Q: What stands out on this target, and what are we starting from?

A: The target is SecB, a bacterial chaperone that helps deliver proteins for export. Its most distinctive feature here is W160, a broad aromatic side chain on a helix. Nearby on the helices lie the target's L114, L115, Q156 and A159, and beside them runs a target strand from N58 to R65. The binder is a 75-residue minibinder. Its strand 5 pairs with that target strand, while its strands 3 and 4 face the helices. Every structure and every binding effect discussed here comes from a model's calculations, not from an experiment.

Q: Here are the two sequences, and the starting design is our first baseline.
Target, SecB: MADESTSNPAAGDQGADAQGTDTGFTIHTQYIKDLSVENPNAPHVFMEMKEAPAVTVNLDVTASRLQENTYEVSLHANVKATVQDKSAFVIELTYGGVVTVEGEVPGEKRETLLLIEAPRYLFPTARNIIGGATRDAGYPPLLINPVDFAKLYREQKAAWQKQQAEQAQQSSDGGADA
Starting binder: GEKMRVTVTQDKDGNFTVEIKANSPKFADYVVEVEAHKAKDGKRVLVSIFDPNGDIVELRRVRNLPKGSKVTVEV

Here is the predicted structure of the unmutated complex.
């Protein structure tokens, strides 16, 4: 419960009105696009387990334009758990939200809104869905670790810039003719 | 309807190839960018598709694309 009236109406409200957009986008709705839960070795795996399953999580992001300035942003989670060389469970979740980019923002800023900022808002619910699915599969609820979307984006761009710089250096080395 | 499909494949040798197929000339001036790099937990891919005005149509960030596998993006 975070419904606290700690903001002073006279001061805080005036500042909020002046900004117009708090995040640069609006999320209109969120939904499960697809969810699958596989529990292929139940019940026997429960009787044979001596240790907690080892879990691998992969999380991908998409943003697909629905109309001008409005995108469907989706998290694609693939969660695989193994124990004693057997599959414990597999969860695949595609969790989406309809996101409108507010105001006039340059393309790189739009990319960060769609690949960093909007995913941050979608992730807590996706995490809870996975937690509920693991609980309902007969395991302790799995709360996947927070994802640093900004770090992933920065690493992607840095690697690409390095690759481009290496290609440019190669073309200037005097052995460019084939 | 009218579709453009971008497929990014990592072959068994770790090389990336990109295939673009479209069934309509409306996609002729679209721009497809693919950024791929090796990370400790696999090959990472970002596919970006822009329309002729430079507006984002599709973004797909793949955290791990294994050897011998592919990812397909459709608009």
């Amino acid at each position: 419960m975070a419904d606290e009236s700690t903001s002073n109406p006279a001061a805080g409200d005036q500042g909020a009105d002046a900004q117009g957009t708090d995040t640069g986008f609006t999320i209109h709705t969120q939904y499960i696009k697809d969810l699958s839960v596989e529990n292929p070795n139940a019940p026997h795996v429960f009787m044979e387990m001596k240790e907690a399953p080892a879990v691998t999580v992969n999380l991908d992001v998409t943003a697909s334009r629905l109309q001008e300035n409005t995108y469907e942003v989706s998290l694609h989670a693939n969660v695989k758990a193994t124990v004693q060389d057997k599959s414990a469970f597999v969860i695949e979740l595609t969790y989406g939200g309809v996101v409108t980019v507010e105001g006039e923002v340059p393309g790189e800023k739009r990319e960060t809104l769609l690949l960093i900022e909007a995913p941050r808002y979608l992730f807590p619910t996706a995490r809870n869905i996975i937690g509920g699915a693991t609980r309902d599969a007969g395991y302790p609820p799995l709360l996947i670790n927070p994802v640093d979307f900004a770090k992933l984006y920065r690493e992607q761009k840095a690697a690409w810039q390095k690759q481009q710089a290496e290609q440019a250096q190669q073309s200037s080395d005097g052995g460019a003719d084939a | 309807g009218e579709k453009m499909r971008v497929t990014v494949t990592q072959d068994k040798d770790g090389n990336f190839t990109v295939e673009i197929k479209a069934n309509s000339p409306k996609f002729a001036d679209y721009v497809v960018e693919v950024e791929a790099h090796k990370a400790k937990d696999g090959k990472r891919v970002l596919v970006s598709i822009f329309d002729p005005n430079g507006d984002i149509v599709e973004l797909r960030r793949v955290r791990n694309l294994p050897k011998g596998s592919k990812v397909t993006v459709e608009v």
Can you tell me whether binding gets worse or better with L46Y plus D55E?

A: Worse, most likely, by the model's prediction. Binder L46, on strand 4, packs on the target's L115 and Q156; Y46 keeps only Q156. D55E, in a loop, hardly changes its slight contact with the target's R65. Binder E35 and H37 also lose contacts with the helix. Perhaps the larger, more polar Y fits poorly beside L115, though the two changes come together. The baseline stays as it is.

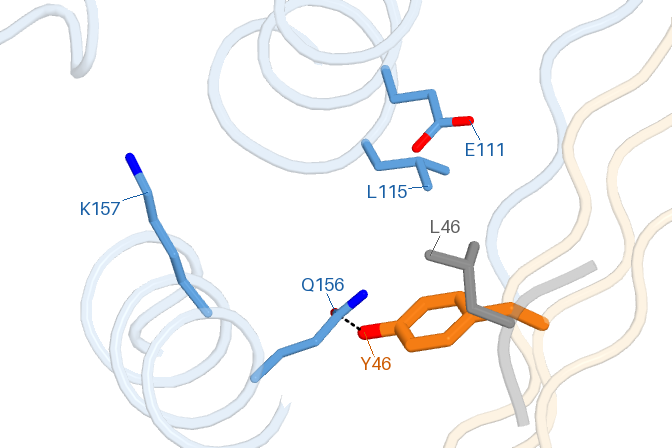
L46Y on the binder, old side chain gray and new one orange, with the target's E111, L115, Q156 and K157 in blue. Here and below, any dashes link polar atoms that lie close in one sampled model; a bond that most other predictions lack is treated as absent in the text.

Q: Tell me whether L46T with R61N leaves the binder binding better or worse than the baseline.

A: Worse, and by a wide margin, in the prediction. The model no longer settles on a way to dock the binder, so there are no new contacts to read. In the baseline, L46 covers the target's L115 and Q156, while R61, on strand 5, pairs through its backbone with V61 and packs on L152. Both replacements are short and polar, which may leave the greasy parts of this surface poorly covered. Which one does more harm is unknown, and neither is kept.

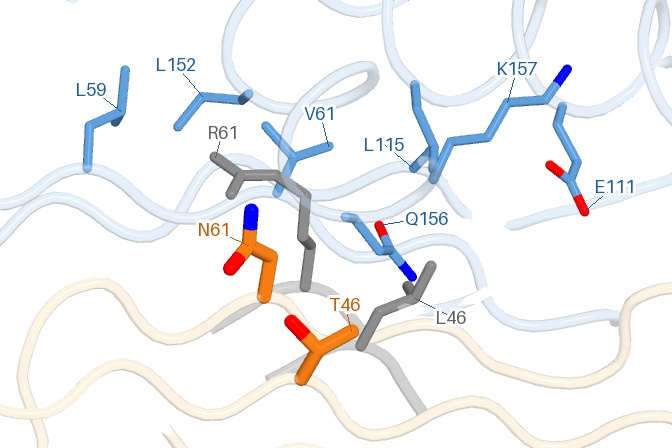
L46T and R61N on the binder, near the target's L59, V61, E111, L115, L152, Q156 and K157.

Q: Could H37E together with L59N cost the binder some of its grip on the target?

A: Yes, the predicted grip loosens greatly, and again no dependable docking emerges. Binder H37, on strand 3, hydrogen-bonds to the target's Q156 and packs on Q156 and A159. Binder L59, on strand 5, pairs through its backbone with A63 and packs on A63, E111, L114 and L115. A polar N is probably a poor substitute for L among those leucines, but H37E may contribute too. The baseline is still the starting design.

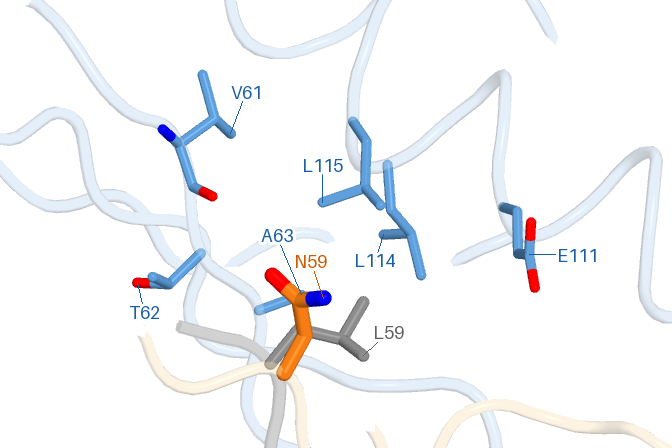
L59N on the binder, with the target's V61, T62, A63, E111, L114 and L115.

Q: Can you tell me whether binding gets worse or better with H37A plus K38P?

A: Better, most likely, the model predicts. On strand 3, A37 gives up the contacts with the target's Q156 but still packs on A159. K38 has no steady contact, and P38 only grazes Q163. Elsewhere, binder R44 now packs on Q156 and R63 on L152. Smaller side chains may let the strand sit more comfortably against the helix, though the credit can't be divided. Both changes join the baseline.

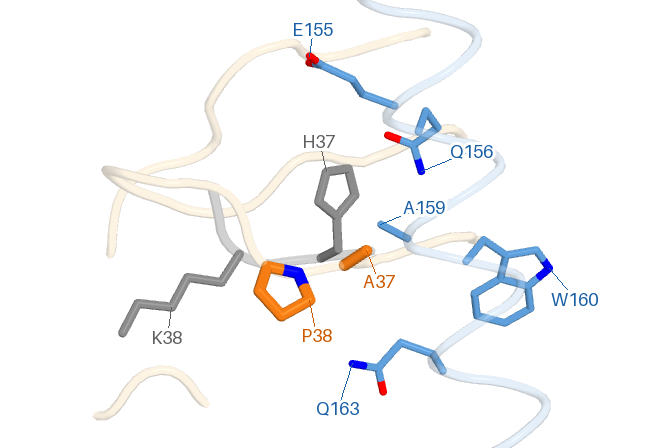
H37A and K38P on the binder, facing the target's E155, Q156, A159, W160 and Q163.

Q: Tell me whether R44H, I56L and E58Q together leave the binder binding better or worse than the baseline.

A: Much worse, by prediction, with no reliable docked structure. Binder R44, on strand 4, has a salt bridge with the target's E155 and packs on Q156. I56, in a loop, reaches Y71, R110, E111 and L114, and its backbone hydrogen-bonds to Y71. E58, on strand 5, hydrogen-bonds to S64. I56L keeps the greasy character but changes the shape, which may matter in a close-packed spot. Three changes at once leave the cause open, and the baseline doesn't move.

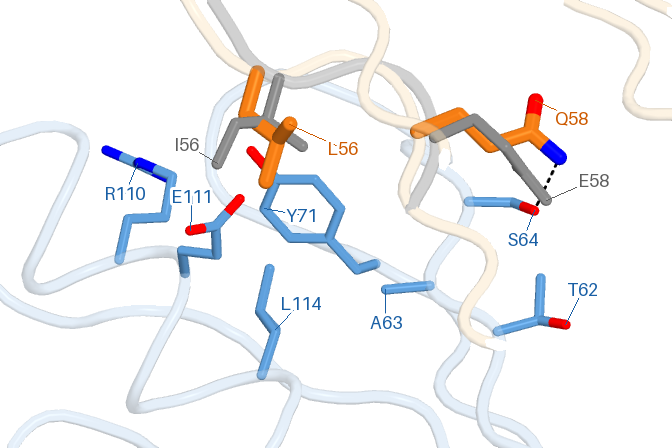
I56L and E58Q on the binder, with the target's T62, A63, S64, Y71, R110, E111 and L114.

Q: Could R44T with E58D cost the binder some of its grip?

A: No, the predicted grip stays about as before. T44 loses the salt bridge with the target's E155 but still packs on Q156. D58 keeps both the hydrogen bond and the packing on S64, plausibly because it retains the acid group of E. So the salt bridge may add little here, unless E58D makes up for its loss. With no gain, the baseline keeps R44 and E58.

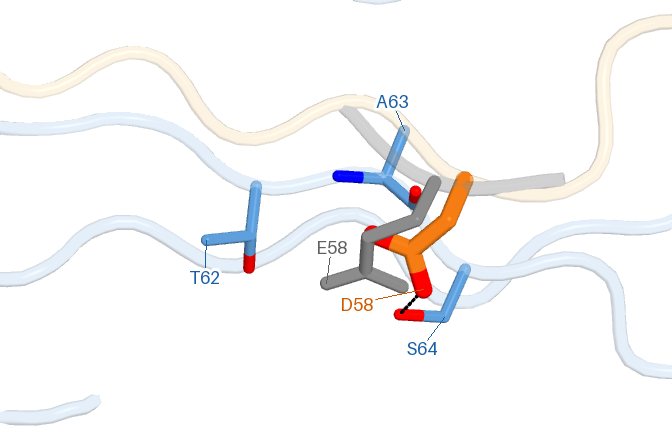
E58D on the binder, beside the target's T62, A63 and S64.

Q: Can you tell me whether A36E plus P38L makes binding worse or better?

A: Far worse, most likely, according to the model. Both sit on strand 3. Binder A36 lies lightly against the target's W160 and Q163, and E36 does no more; L38 loses the faint touch P38 has on Q163. Farther away, R44 lets go of Q156 and R63 of L152. A larger, charged side chain at 36 may be awkward against the helix, but the listed contacts hardly account for so large a drop. Neither change is kept.

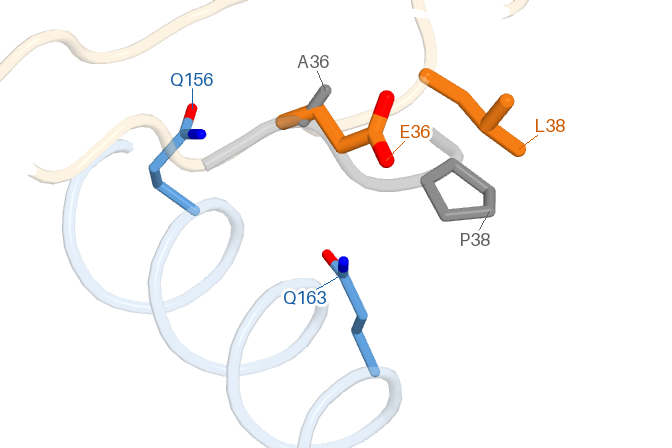
A36E and P38L on the binder, with the target's Q156 and Q163.

Q: Tell me whether E35M leaves the binder binding better or worse than the baseline.

A: Worse, by prediction. On strand 3, binder E35 has a salt bridge with the target's K157 and packs on W160, while its backbone hydrogen-bonds to Q156. M35 keeps that backbone bond and packs on Q156, K157 and W160, but it can't form the salt bridge. A37 also loses its packing on A159. Since M35 touches as much as E35 does, the contacts don't settle why it ranks lower. E35 stays in the baseline.

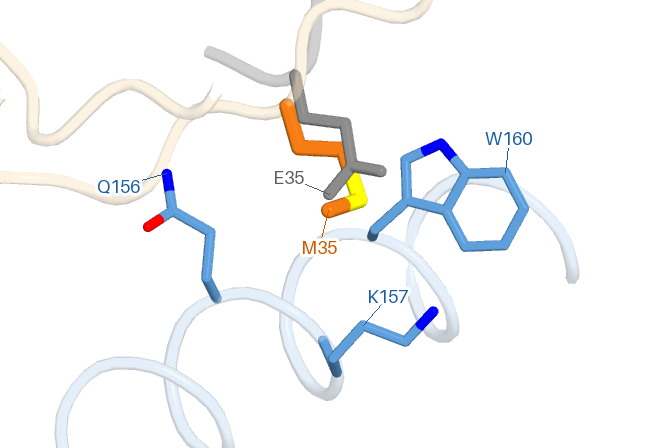
E35M on the binder, with the target's Q156, K157 and W160.

Q: Could A36L, A37V and E58Y together cost the binder some of its grip?

A: Yes, the grip loosens badly in the prediction. L36 gains a backbone hydrogen bond to the target's Q163, and V37 packs on both A159 and W160. Y58 loses the hydrogen bond to S64 and packs on T62 and S64 instead. R44 and R63 lose their packing on Q156 and L152. The added bulk on strand 3 may push the binder out of its best fit, although Y58 could be to blame as well. The baseline is unchanged.

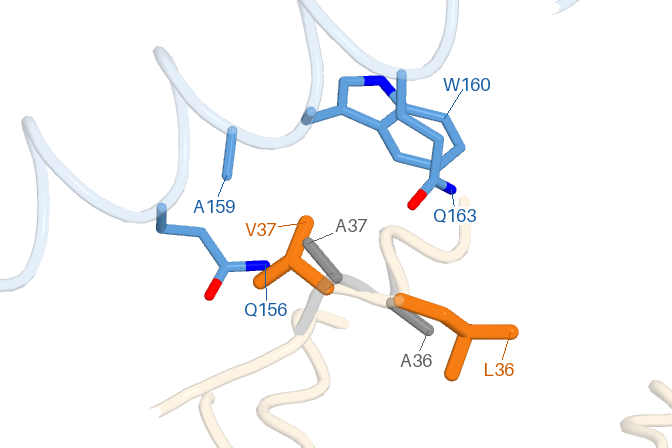
A36L and A37V on the binder, facing the target's Q156, A159, W160 and Q163.

Q: Can you tell me whether I56V plus V57E makes binding worse or better?

A: Worse, most likely, and by a large step; the model finds no convincing docking. Binder I56 fills a spot by the target's Y71, R110, E111 and L114. V57, at the start of strand 5, pairs through its backbone with R65. V56 is smaller than I and may fill that spot less well, but V57E is a drastic swap too, and the two aren't separated. Both are dropped.

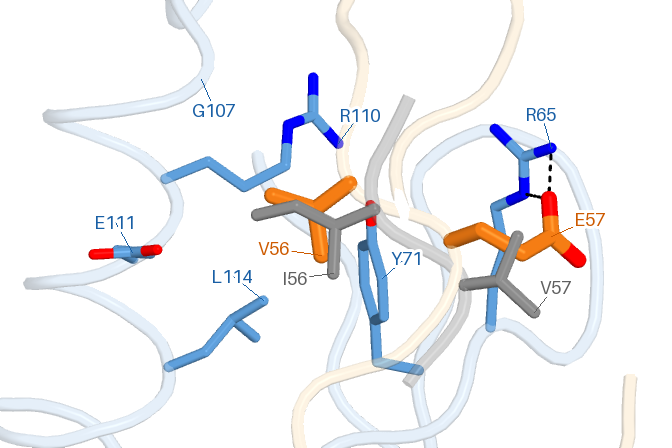
I56V and V57E on the binder, with the target's R65, Y71, G107, R110, E111 and L114.

Q: Tell me whether R63M leaves the binder binding better or worse than the baseline.

A: Better, the model predicts, and this change stands alone. Binder residue 63, in the loop after strand 5, keeps its backbone hydrogen bond to the target's D60 and its packing on L152. M63 adds packing on L59. An uncharged, greasy side chain probably suits those two leucines better than R does. A37 loses its contact with A159, yet the overall result still improves. R63M joins the baseline.

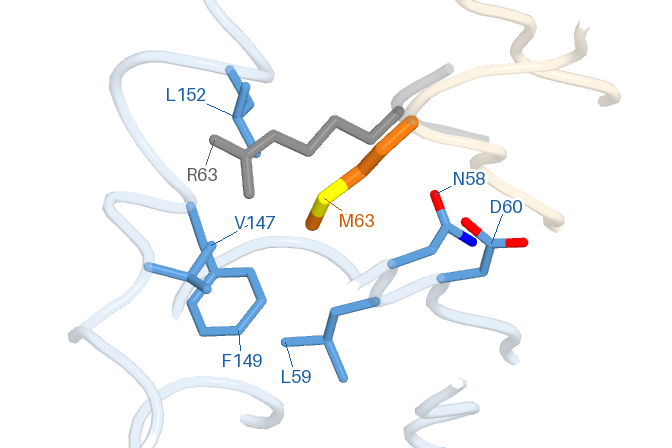
R63M on the binder, near the target's N58, L59, D60, V147, F149 and L152.

Q: Could Y30F with A36S cost the binder some of its grip?

A: No, the predicted grip holds about level. Y30, in a loop, only brushes the target's R65, and F30 has no steady contact. S36 lies lightly against the target's Q156, A159, W160 and Q163, much as A36 does. S is nearly as small as A, which may be why it is tolerated. Neither change is adopted.

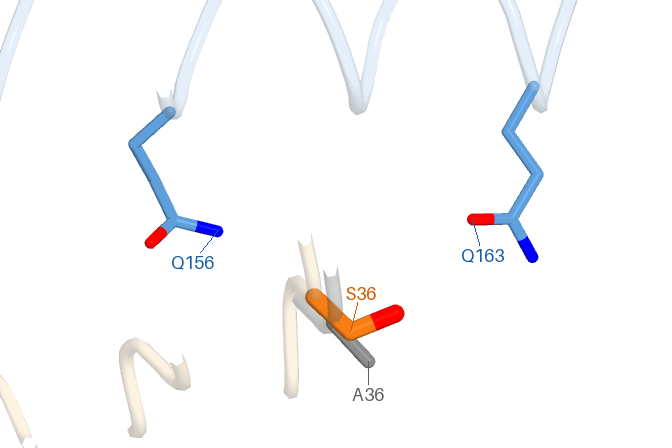
A36S on the binder, with the target's Q156 and Q163.

Q: Can you tell me whether V62T makes binding worse or better?

A: Far worse, most likely, by the model's estimate, and no trustworthy docked structure comes with it. Binder V62, on strand 5, packs on the target's D60, its only listed contact. T is close to V in size but more polar, so this position may need a purely greasy side chain. One contact is too little to explain the size of the loss. V62 remains.

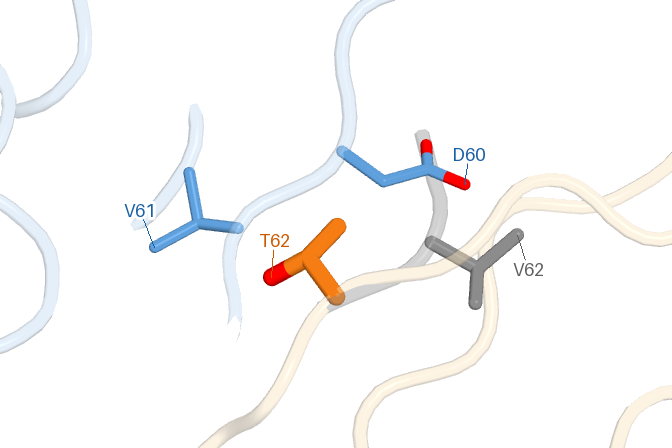
V62T on the binder, laid onto the earlier design's pose, with the target's D60 and V61.

Q: Tell me whether R60N leaves the binder binding better or worse than the baseline.

A: Much worse, in the prediction. On strand 5, binder R60 has a salt bridge with the target's D60 and packs on T62. N60 has neither, and hydrogen-bonds to Q156 instead as the whole binder shifts. E33 and A36 gain contacts with the helix, but E35 and R44 lose their salt bridges with K157 and E155. Losing R60's length and charge may undo the original placement. The baseline keeps R60.

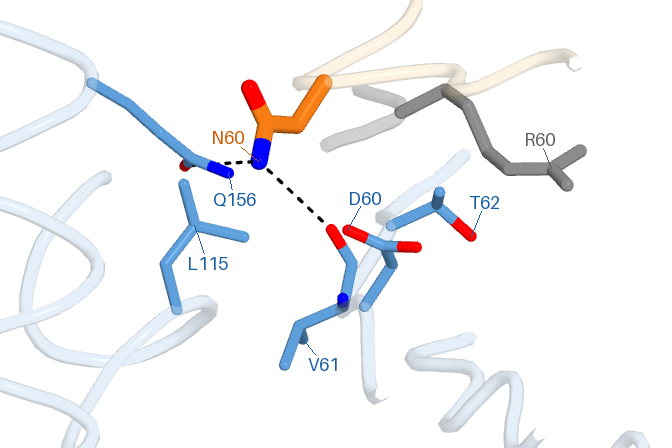
R60N on the binder, with the target's D60, V61, T62, L115 and Q156.

Q: Could E35A, R61M and T72V together cost the binder some of its grip?

A: No, the predicted grip tightens. A35 gives up the salt bridge with the target's K157 but still packs on W160, and its backbone bond to Q156 remains. M61 keeps its backbone pairing with V61, and trades R61's contacts with L115 for packing on Q156. T72V, on strand 6, touches nothing steadily before or after. E33 now packs on W160, while V34 and A36 gain backbone hydrogen bonds to Q163. The small A35 may let strand 3 sit closer, but the credit is shared. All three changes enter the baseline.

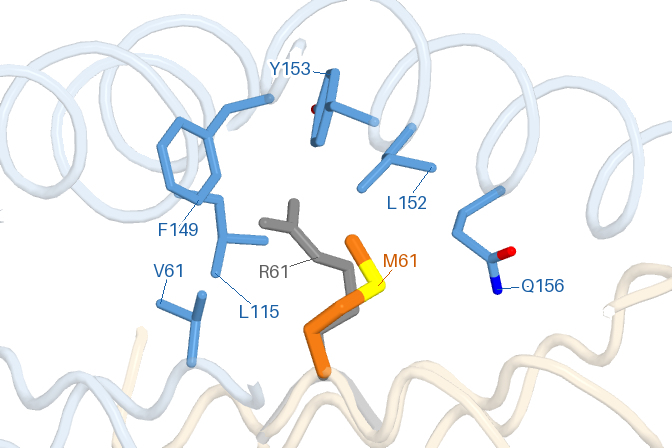
R61M on the binder, with the target's V61, L115, F149, L152, Y153 and Q156.

Q: Can you tell me whether E33H makes binding worse or better?

A: Most likely neither, the model predicts. On strand 3, both E33 and H33 pack on the target's W160. That shared contact may be what counts here, more than the charge. E33 stays.

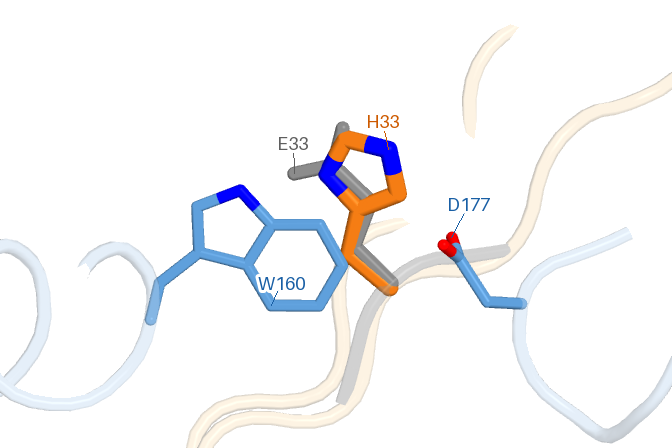
E33H on the binder, with the target's W160 and D177.

Q: So which design is the overall best?

A: It is the baseline after E35A, R61M and T72V, which also carries H37A, K38P and R63M. It is predicted to bind far better than the starting design, though real binding remains untested.
Final binder: GEKMRVTVTQDKDGNFTVEIKANSPKFADYVVEVAAAPAKDGKRVLVSIFDPNGDIVELRMVMNLPKGSKVVVEV

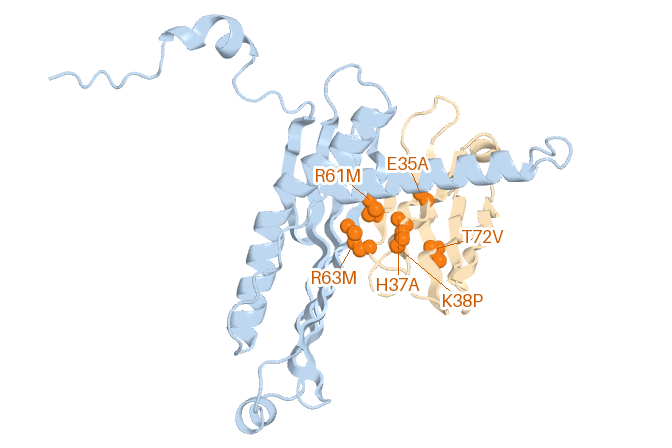
The whole final complex, target pale blue and binder pale orange, with the side chains that differ from the start as orange spheres.

Q: What does this target want from a binder?

A: The predictions favor a strand 5 that pairs with the target's V61, A63 and R65 and keeps its side chains largely intact. R60 and V62 are the clearest cases, since R60N and V62T each fail badly alone. L59 and I56 cover the greasy area around L114, and L46 covers L115. Replacements there all rank lower, but always alongside other changes, so keeping L, I and L is the cautious choice. V57 calls for the same caution. At 58, an acid that reaches S64 looks suitable, E or D.

Facing the helix, strand 3 seems to want small side chains at 36 and 37: A or S at 36, A at 37. Larger ones appear only in losing combinations. At 35, M loses alone, while A appears in a winning set, so a salt bridge with K157 doesn't look essential. Either E or H can rest on W160 from position 33. R44's salt bridge with E155 looks optional.

By L59 and L152, M at 63 is the best-supported gain, because it wins alone. M at 61 is promising but shares its credit. What to avoid, on these predictions, is bulk on strand 3 at 36 and 37, and short polar side chains where L46, L59 or R60 now sit.